Designing a minibinder against a bacterial cupin type-2 domain-containing protein

The most distinctive residue at this site is a phenylalanine in a proline-rich loop of the target, a bacterial cupin type-2 domain-containing protein. A helical minibinder of 75 residues lies against it and against a second, largely nonpolar loop near the target's C-terminus. The structures described here are computer predictions, as are all shifts in binding, and nothing has been measured at the bench.

Target sequence: MAASQQDLPDDWHRPLRHVRADELSADTGQTAGMTRREAVSAQTVGAQRLWMGQTHVAPHTGSGDHHHGDSETAIHVLRGHPEFVFAEGGVEVRLATGPGDYVFVPPFTPHREENPHDDEAVVVIARSSQEAIVVNLPGLLPEGHGADD

Starting binder: QLPPLTPAELRHARRIAERAVRFFYHRFRDNGYRSAEGLEYAFIWLDEDPEMVRWIRALGGRAFVREAWERAARQ

Co-folded model of the target and the binder:
Amino acid sequence: MAASQQDLPDDWHRPLRHVRADELSADTGQTAGMTRREAVSAQTVGAQRLWMGQTHVAPHTGSGDHHHGDSETAIHVLRGHPEFVFAEGGVEVRLATGPGDYVFVPPFTPHREENPHDDEAVVVIARSSQEAIVVNLPGLLPEGHGADD
Amino acid sequence: QLPPLTPAELRHARRIAERAVRFFYHRFRDNGYRSAEGLEYAFIWLDEDPEMVRWIRALGGRAFVREAWERAARQ
Repeated sequence: MAASQQDLPDDWHRPLRHVRADELSADTGQTAGMTRREAVSAQTVGAQRLWMGQTHVAPHTGSGDHHHGDSETAIHVLRGHPEFVFAEGGVEVRLATGPGDYVFVPPFTPHREENPHDDEAVVVIARSSQEAIVVNLPGLLPEGHGADD
Repeated sequence: QLPPLTPAELRHARRIAERAVRFFYHRFRDNGYRSAEGLEYAFIWLDEDPEMVRWIRALGGRAFVREAWERAARQ
């Protein structure tokens, strides 16, 4: 007679998870010119809130104008000089970055990413939701801005 | 057809939708829009998000957005 091996609770004893640099998952949404790989996610390690991955941005590649809903996004630049475009004071502002820099994108914040250079950019992205929330916008500011001048 | 939102889902939807409206209020004001103009653009930008549209309908539609906008204006 064999004793039962299954008296322990389901999954609340989950072990620490290690994702090696060569084990990143490409099984995620892809955008032309932007190769994304998952490191920490529900799919890779059972994470419930955090998502973390790495994006390689081809030369002369950019996104459209968008925001991420209620999700917070943190970005760490590993390589290259990606640029982030957003609105402040009624005009477009371009933030240039370099290796070692961090960028925080608040909820509902209109912006876009660009790599206007001849070399690849590489960034680590962390976000507060498993779903990639992308709400595309017609622009960084609504049509008709400044009519009151 | 999607099922009605549960009470927990409604509480979540209200919290997020109020944050979105408040966020757009300050964004448009800080970028030089008058309040009435900003509100009309907030309707347009909220409509770009299908999940937000579903939530706002469950919360009272445009009346909910107007009330949240006015609350944001009062601080």

That phenylalanine is target F108, and the second loop runs from V135 to H145. Each mutant carries one change to the binder and is compared with the parent, meaning the best design up to that point.

With Y33R, in the loop after the binder's first helix, predicted binding is weaker. The tyrosine rests against target P142 and H145 and makes a hydrogen bond to the P142 backbone. Arginine keeps the bond but loses the packing, which suggests that a flat ring suits these cyclic side chains better than a flexible, charged one. The starting design remains the parent.

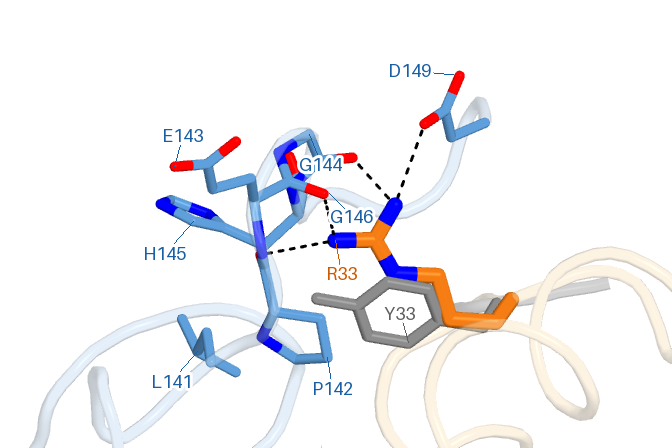
Y33R beside target P142 and H145, with the old side chain in gray, the new one in orange and target residues in blue. Only one of the repeated predictions is pictured each time, with dashes for its possible hydrogen bonds; the text follows the consensus of the predictions, so the two can differ.

Y33E is predicted to destabilize the complex severely and is discarded. Glutamate only grazes target H145, preserving neither the packing nor the hydrogen bond. The damage spreads, as binder R27 lets go of target T109 and binder N31 stops packing against target L141. Position 33 seems to help seat its neighbors too.

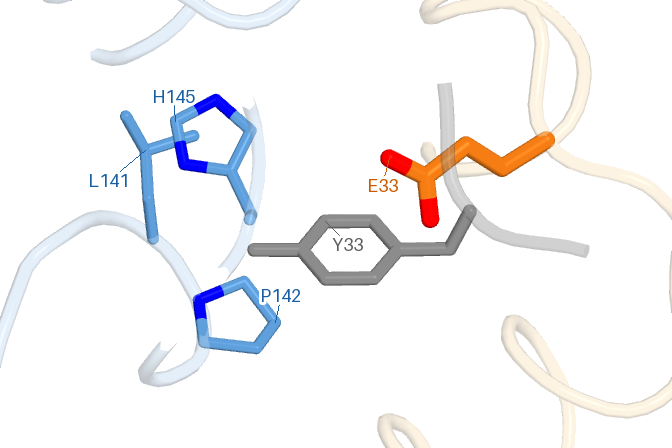
Y33E with target L141, P142 and H145.

M52F, in the third helix, makes predicted binding much weaker, so methionine stays. Both side chains touch target F108, and the contacts alone don't explain the drop. One possibility is that methionine can bend into a space that a rigid ring fits poorly.

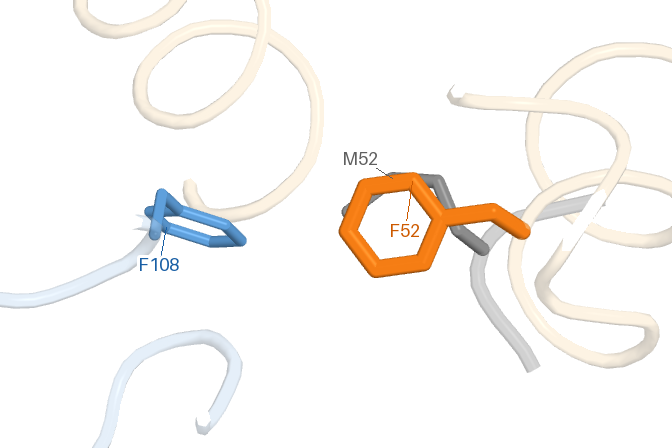
M52F next to target F108.

For W45I, in the second helix, predicted binding is also far weaker. The tryptophan bridges the two target loops, touching P110 in one and L137, L140, L141 and P142 in the other. With isoleucine, the binder can no longer be placed reliably on the target. A short, branched side chain is probably unable to span that surface, however hydrophobic it is, and the change is dropped.

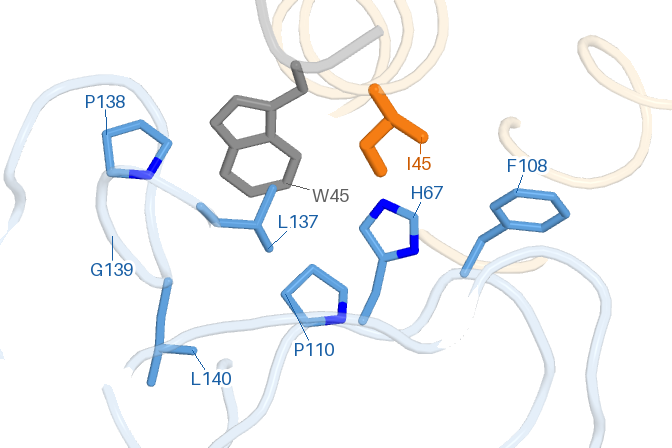
W45I among target P110, L137 and L140.

R19K, in the first helix, is predicted to stabilize the complex. Arginine lies against target D70 and forms a salt bridge with it. Lysine does the same and also reaches target P107 and F108, so its slimmer chain may settle more closely against the loop in this design. The R19K mutant becomes the parent.

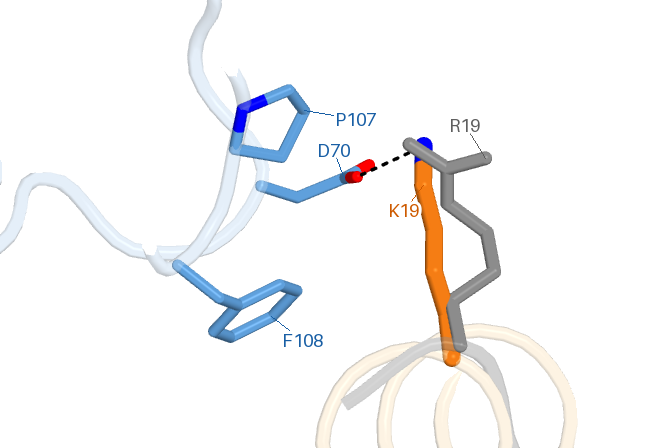
R19K with target D70, P107 and F108.

Predicted binding is weaker with E48S, in the second helix. Glutamate leans against target P138, whereas serine only brushes the stretch from V135 to P138. Binder Y33 also loses its hydrogen bond to the target P142 backbone. Serine is likely too short to support this edge of the interface, and E48 is kept.

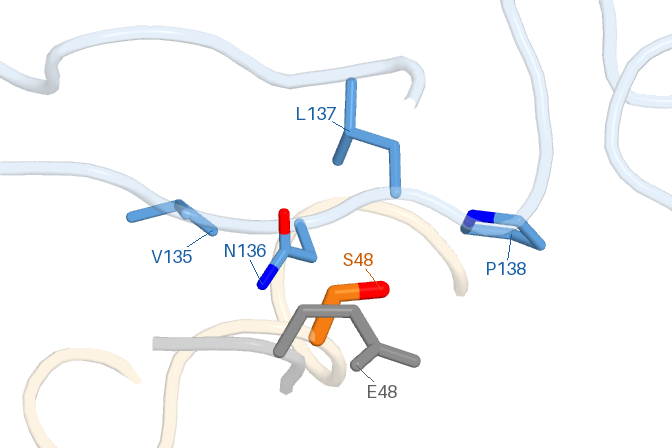
E48S alongside target V135 through P138.

Y33F leaves predicted binding essentially unchanged. Phenylalanine still sits against target P142 and H145 but gives up the backbone hydrogen bond, and binder W45 slips off target P138. The comparison with Y33R is useful: keeping the bond without the ring is costly, while keeping the ring without the bond is tolerated. The aromatic packing therefore appears to be what counts. With nothing gained, the parent keeps its tyrosine.

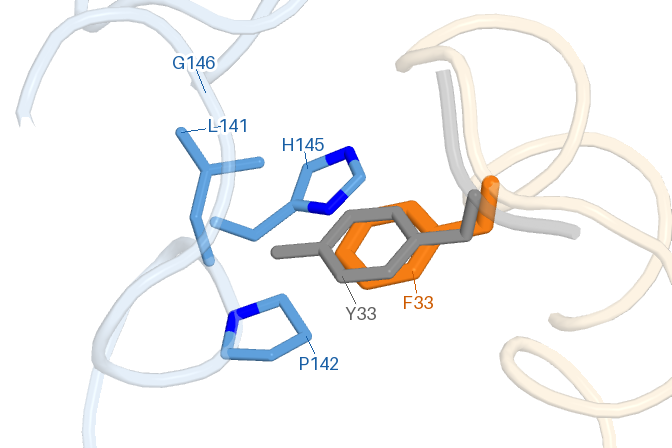
Y33F against target P142 and H145.

W45Y is predicted to destabilize the complex greatly. In this parent the tryptophan contacts target P110, L137 and P138, and tyrosine, like isoleucine, leaves the binder without a dependable docked position. An aromatic ring alone is apparently insufficient, and the site probably needs the breadth of tryptophan's fused rings. W45 stays.

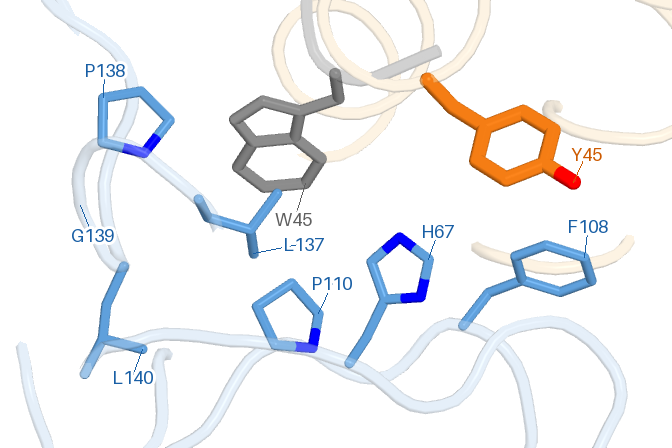
W45Y near target P110, L137 and P138.

D49Q, in the loop after the second helix, gives weaker predicted binding and is not kept. Glutamine touches target V135 just as aspartate does, but binder K19 loses contact with target P107, and binder F24 with target F108. The longer, neutral side chain may shift how the binder sits, with the cost showing up over at the first helix.

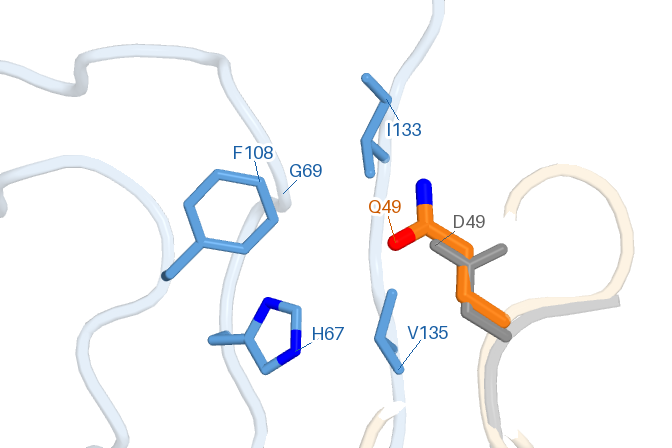
D49Q with target V135 and nearby H67 and F108.

With F23Y, in the first helix, predicted binding is stronger. Either ring lies against target P107 and F108, and the added hydroxyl makes no evident hydrogen bond to the target. Elsewhere, binder E48 gains contact with target L137, while binder Y33 loses its bond to the target P142 backbone and binder W45 loses target P138. These mixed shifts offer no clear reason for the gain. The parent is now R19K/F23Y.

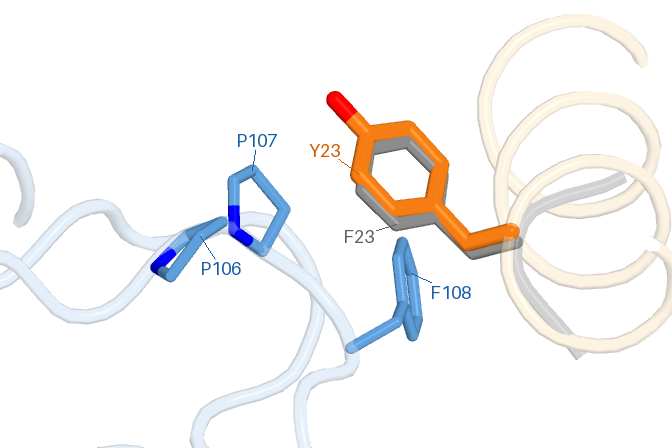
F23Y beside target P106, P107 and F108.

R27Y, one helical turn along, is predicted to stabilize the complex. Arginine rests against target T109 and hydrogen bonds to it and to the target P107 backbone. Tyrosine trades all that for packing against target A87 and P110 and a hydrogen bond to the target L140 backbone. The binder's Y33 regains its bond to target P142, and its W45 touches that proline again, although its N31, E48 and M52 lose contact with target E88, L137 and F108, respectively. The likely benefit is that the ring covers a nonpolar patch while its hydroxyl ties in the C-terminal loop. R19K/F23Y/R27Y takes over as the parent.

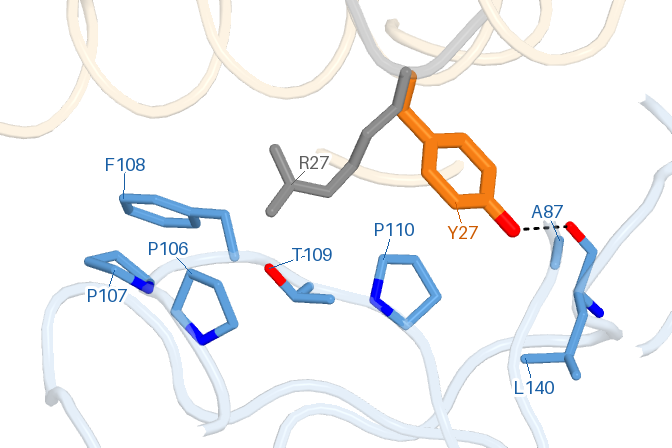
R27Y among target A87, P107, T109, P110 and L140.

Y41N, in the second helix, makes no real difference to predicted binding. Asparagine preserves both the contact with target P142 and the hydrogen bond to the target E143 backbone, so a ring seems dispensable here. Binder R34 gains a salt bridge to target D148, binder E37 meets target G144 and binder M52 returns to target F108, while binder E48 leaves target P138. The rearrangement brings no net gain, and Y41 is retained.

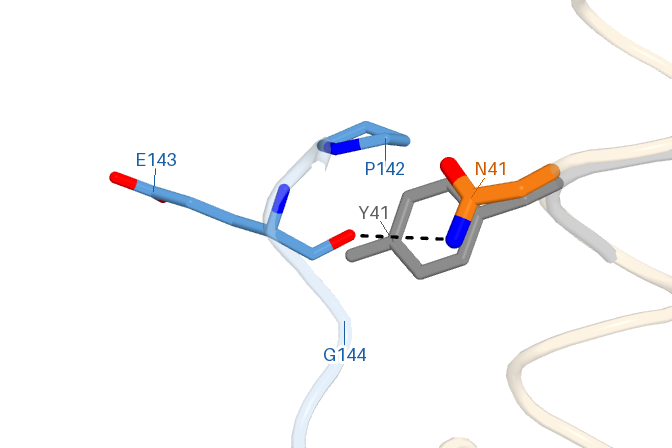
Y41N with target P142, E143 and G144.

The reversion K19R leaves predicted binding about where it was. Arginine keeps the salt bridge to target D70 but loses lysine's packing against D70, P107 and F108, while binder M52 regains target F108. Lysine's earlier advantage thus seems to depend on the rest of the design, perhaps mattering less once Y23 and Y27 are present. The parent keeps K19.

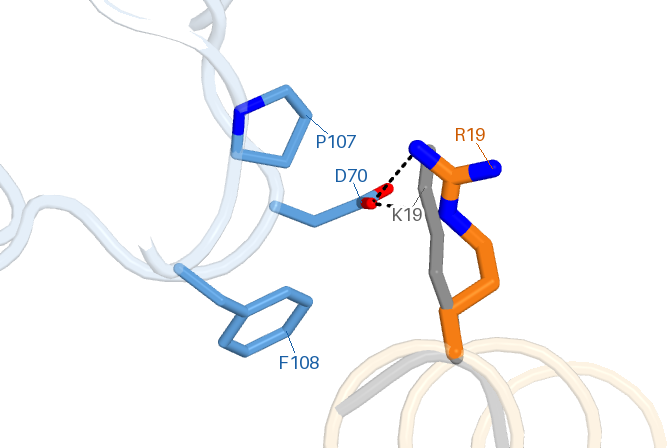
K19R near target D70, P107 and F108.

E37R, in the second helix, is predicted neither to stabilize nor to destabilize the complex. Glutamate only skims target G144 and H145, whereas arginine forms a salt bridge with target E143, and binder E48 loses target P138. A charge pair at the rim often gains little because water competes for both partners, which may be the case here. The change is not carried forward.

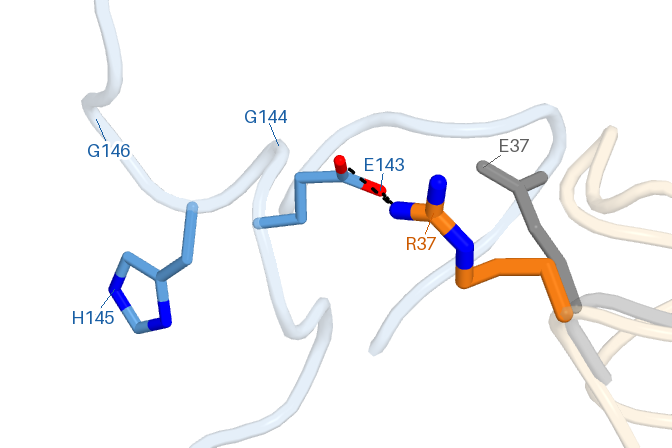
E37R next to target E143, G144 and H145.

Predicted binding holds steady with E48L. Leucine contacts target L137 in place of P138, and binder M52 again touches target F108. Together with E48S, this suggests that position 48 needs enough length to reach the loop and has little need for a negative charge. The parent is unchanged.

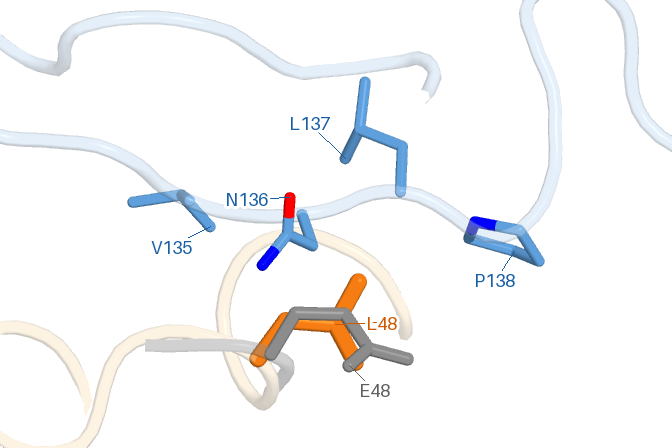
E48L alongside target L137 and P138.

E9F, early in the first helix, has no appreciable effect on predicted binding and is left out. Neither side chain makes lasting contact with the target, though binder M52 picks up target F108 here too. A large hydrophobic group presumably adds nothing when it has no surface to cover.

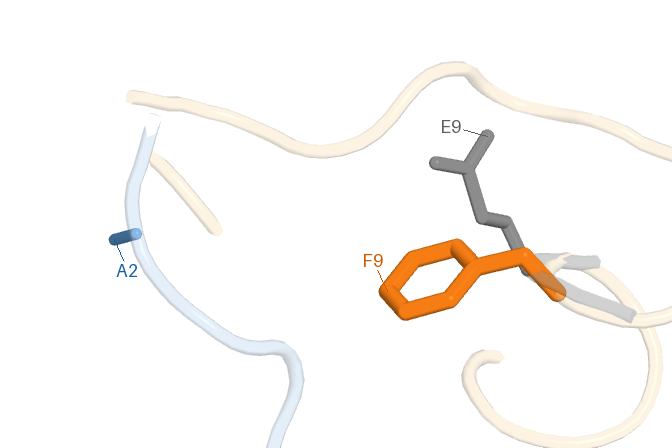
E9F with target A2.

The best design overall is R19K/F23Y/R27Y, with all its changes in the first helix. Its interface is modelled with confidence, and its predicted binding is much stronger than that of the starting binder.

Final binder: QLPPLTPAELRHARRIAEKAVRYFYHYFRDNGYRSAEGLEYAFIWLDEDPEMVRWIRALGGRAFVREAWERAARQ

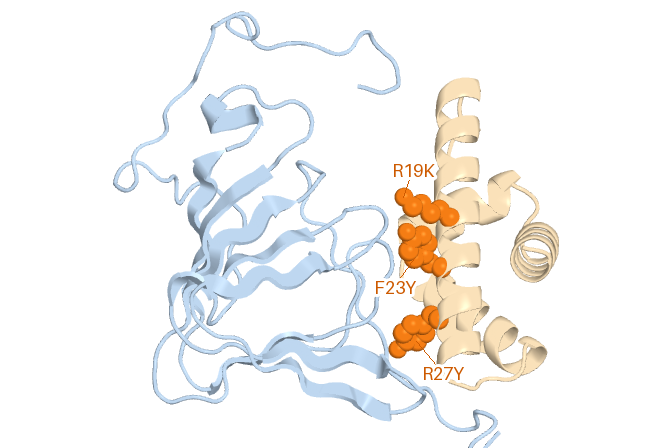
The whole final complex, with the target in pale blue, the binder in pale orange and the side chains that differ from the start as orange spheres.

Against this target, the predictions favor aromatic side chains laid over the proline-rich and C-terminal loops. On the binder, that means tryptophan at 45 to bridge target P110 and L137, tyrosine or phenylalanine at 33 against target P142 and H145, and tyrosine at 23 against target P107 and F108. They also favor tyrosine at 27, where it covers target A87 and P110 and bonds to the L140 backbone. Position 19 does well with a positive charge facing target D70, with lysine at least as good as arginine. Binder A20 and F24 against target F108, and binder N31 bonding to the target backbone from E88 to G90, complete the core of the modelled interface, though their importance is untested.

The predictions argue against shrinking binder W45, putting a charge at 33, cutting 48 down to serine, or replacing D49 with glutamine or M52 with phenylalanine. There is more freedom at the binder's edges, where asparagine at 41, leucine at 48, arginine at 37 and phenylalanine at 9 are each tolerated, but none makes predicted binding stronger.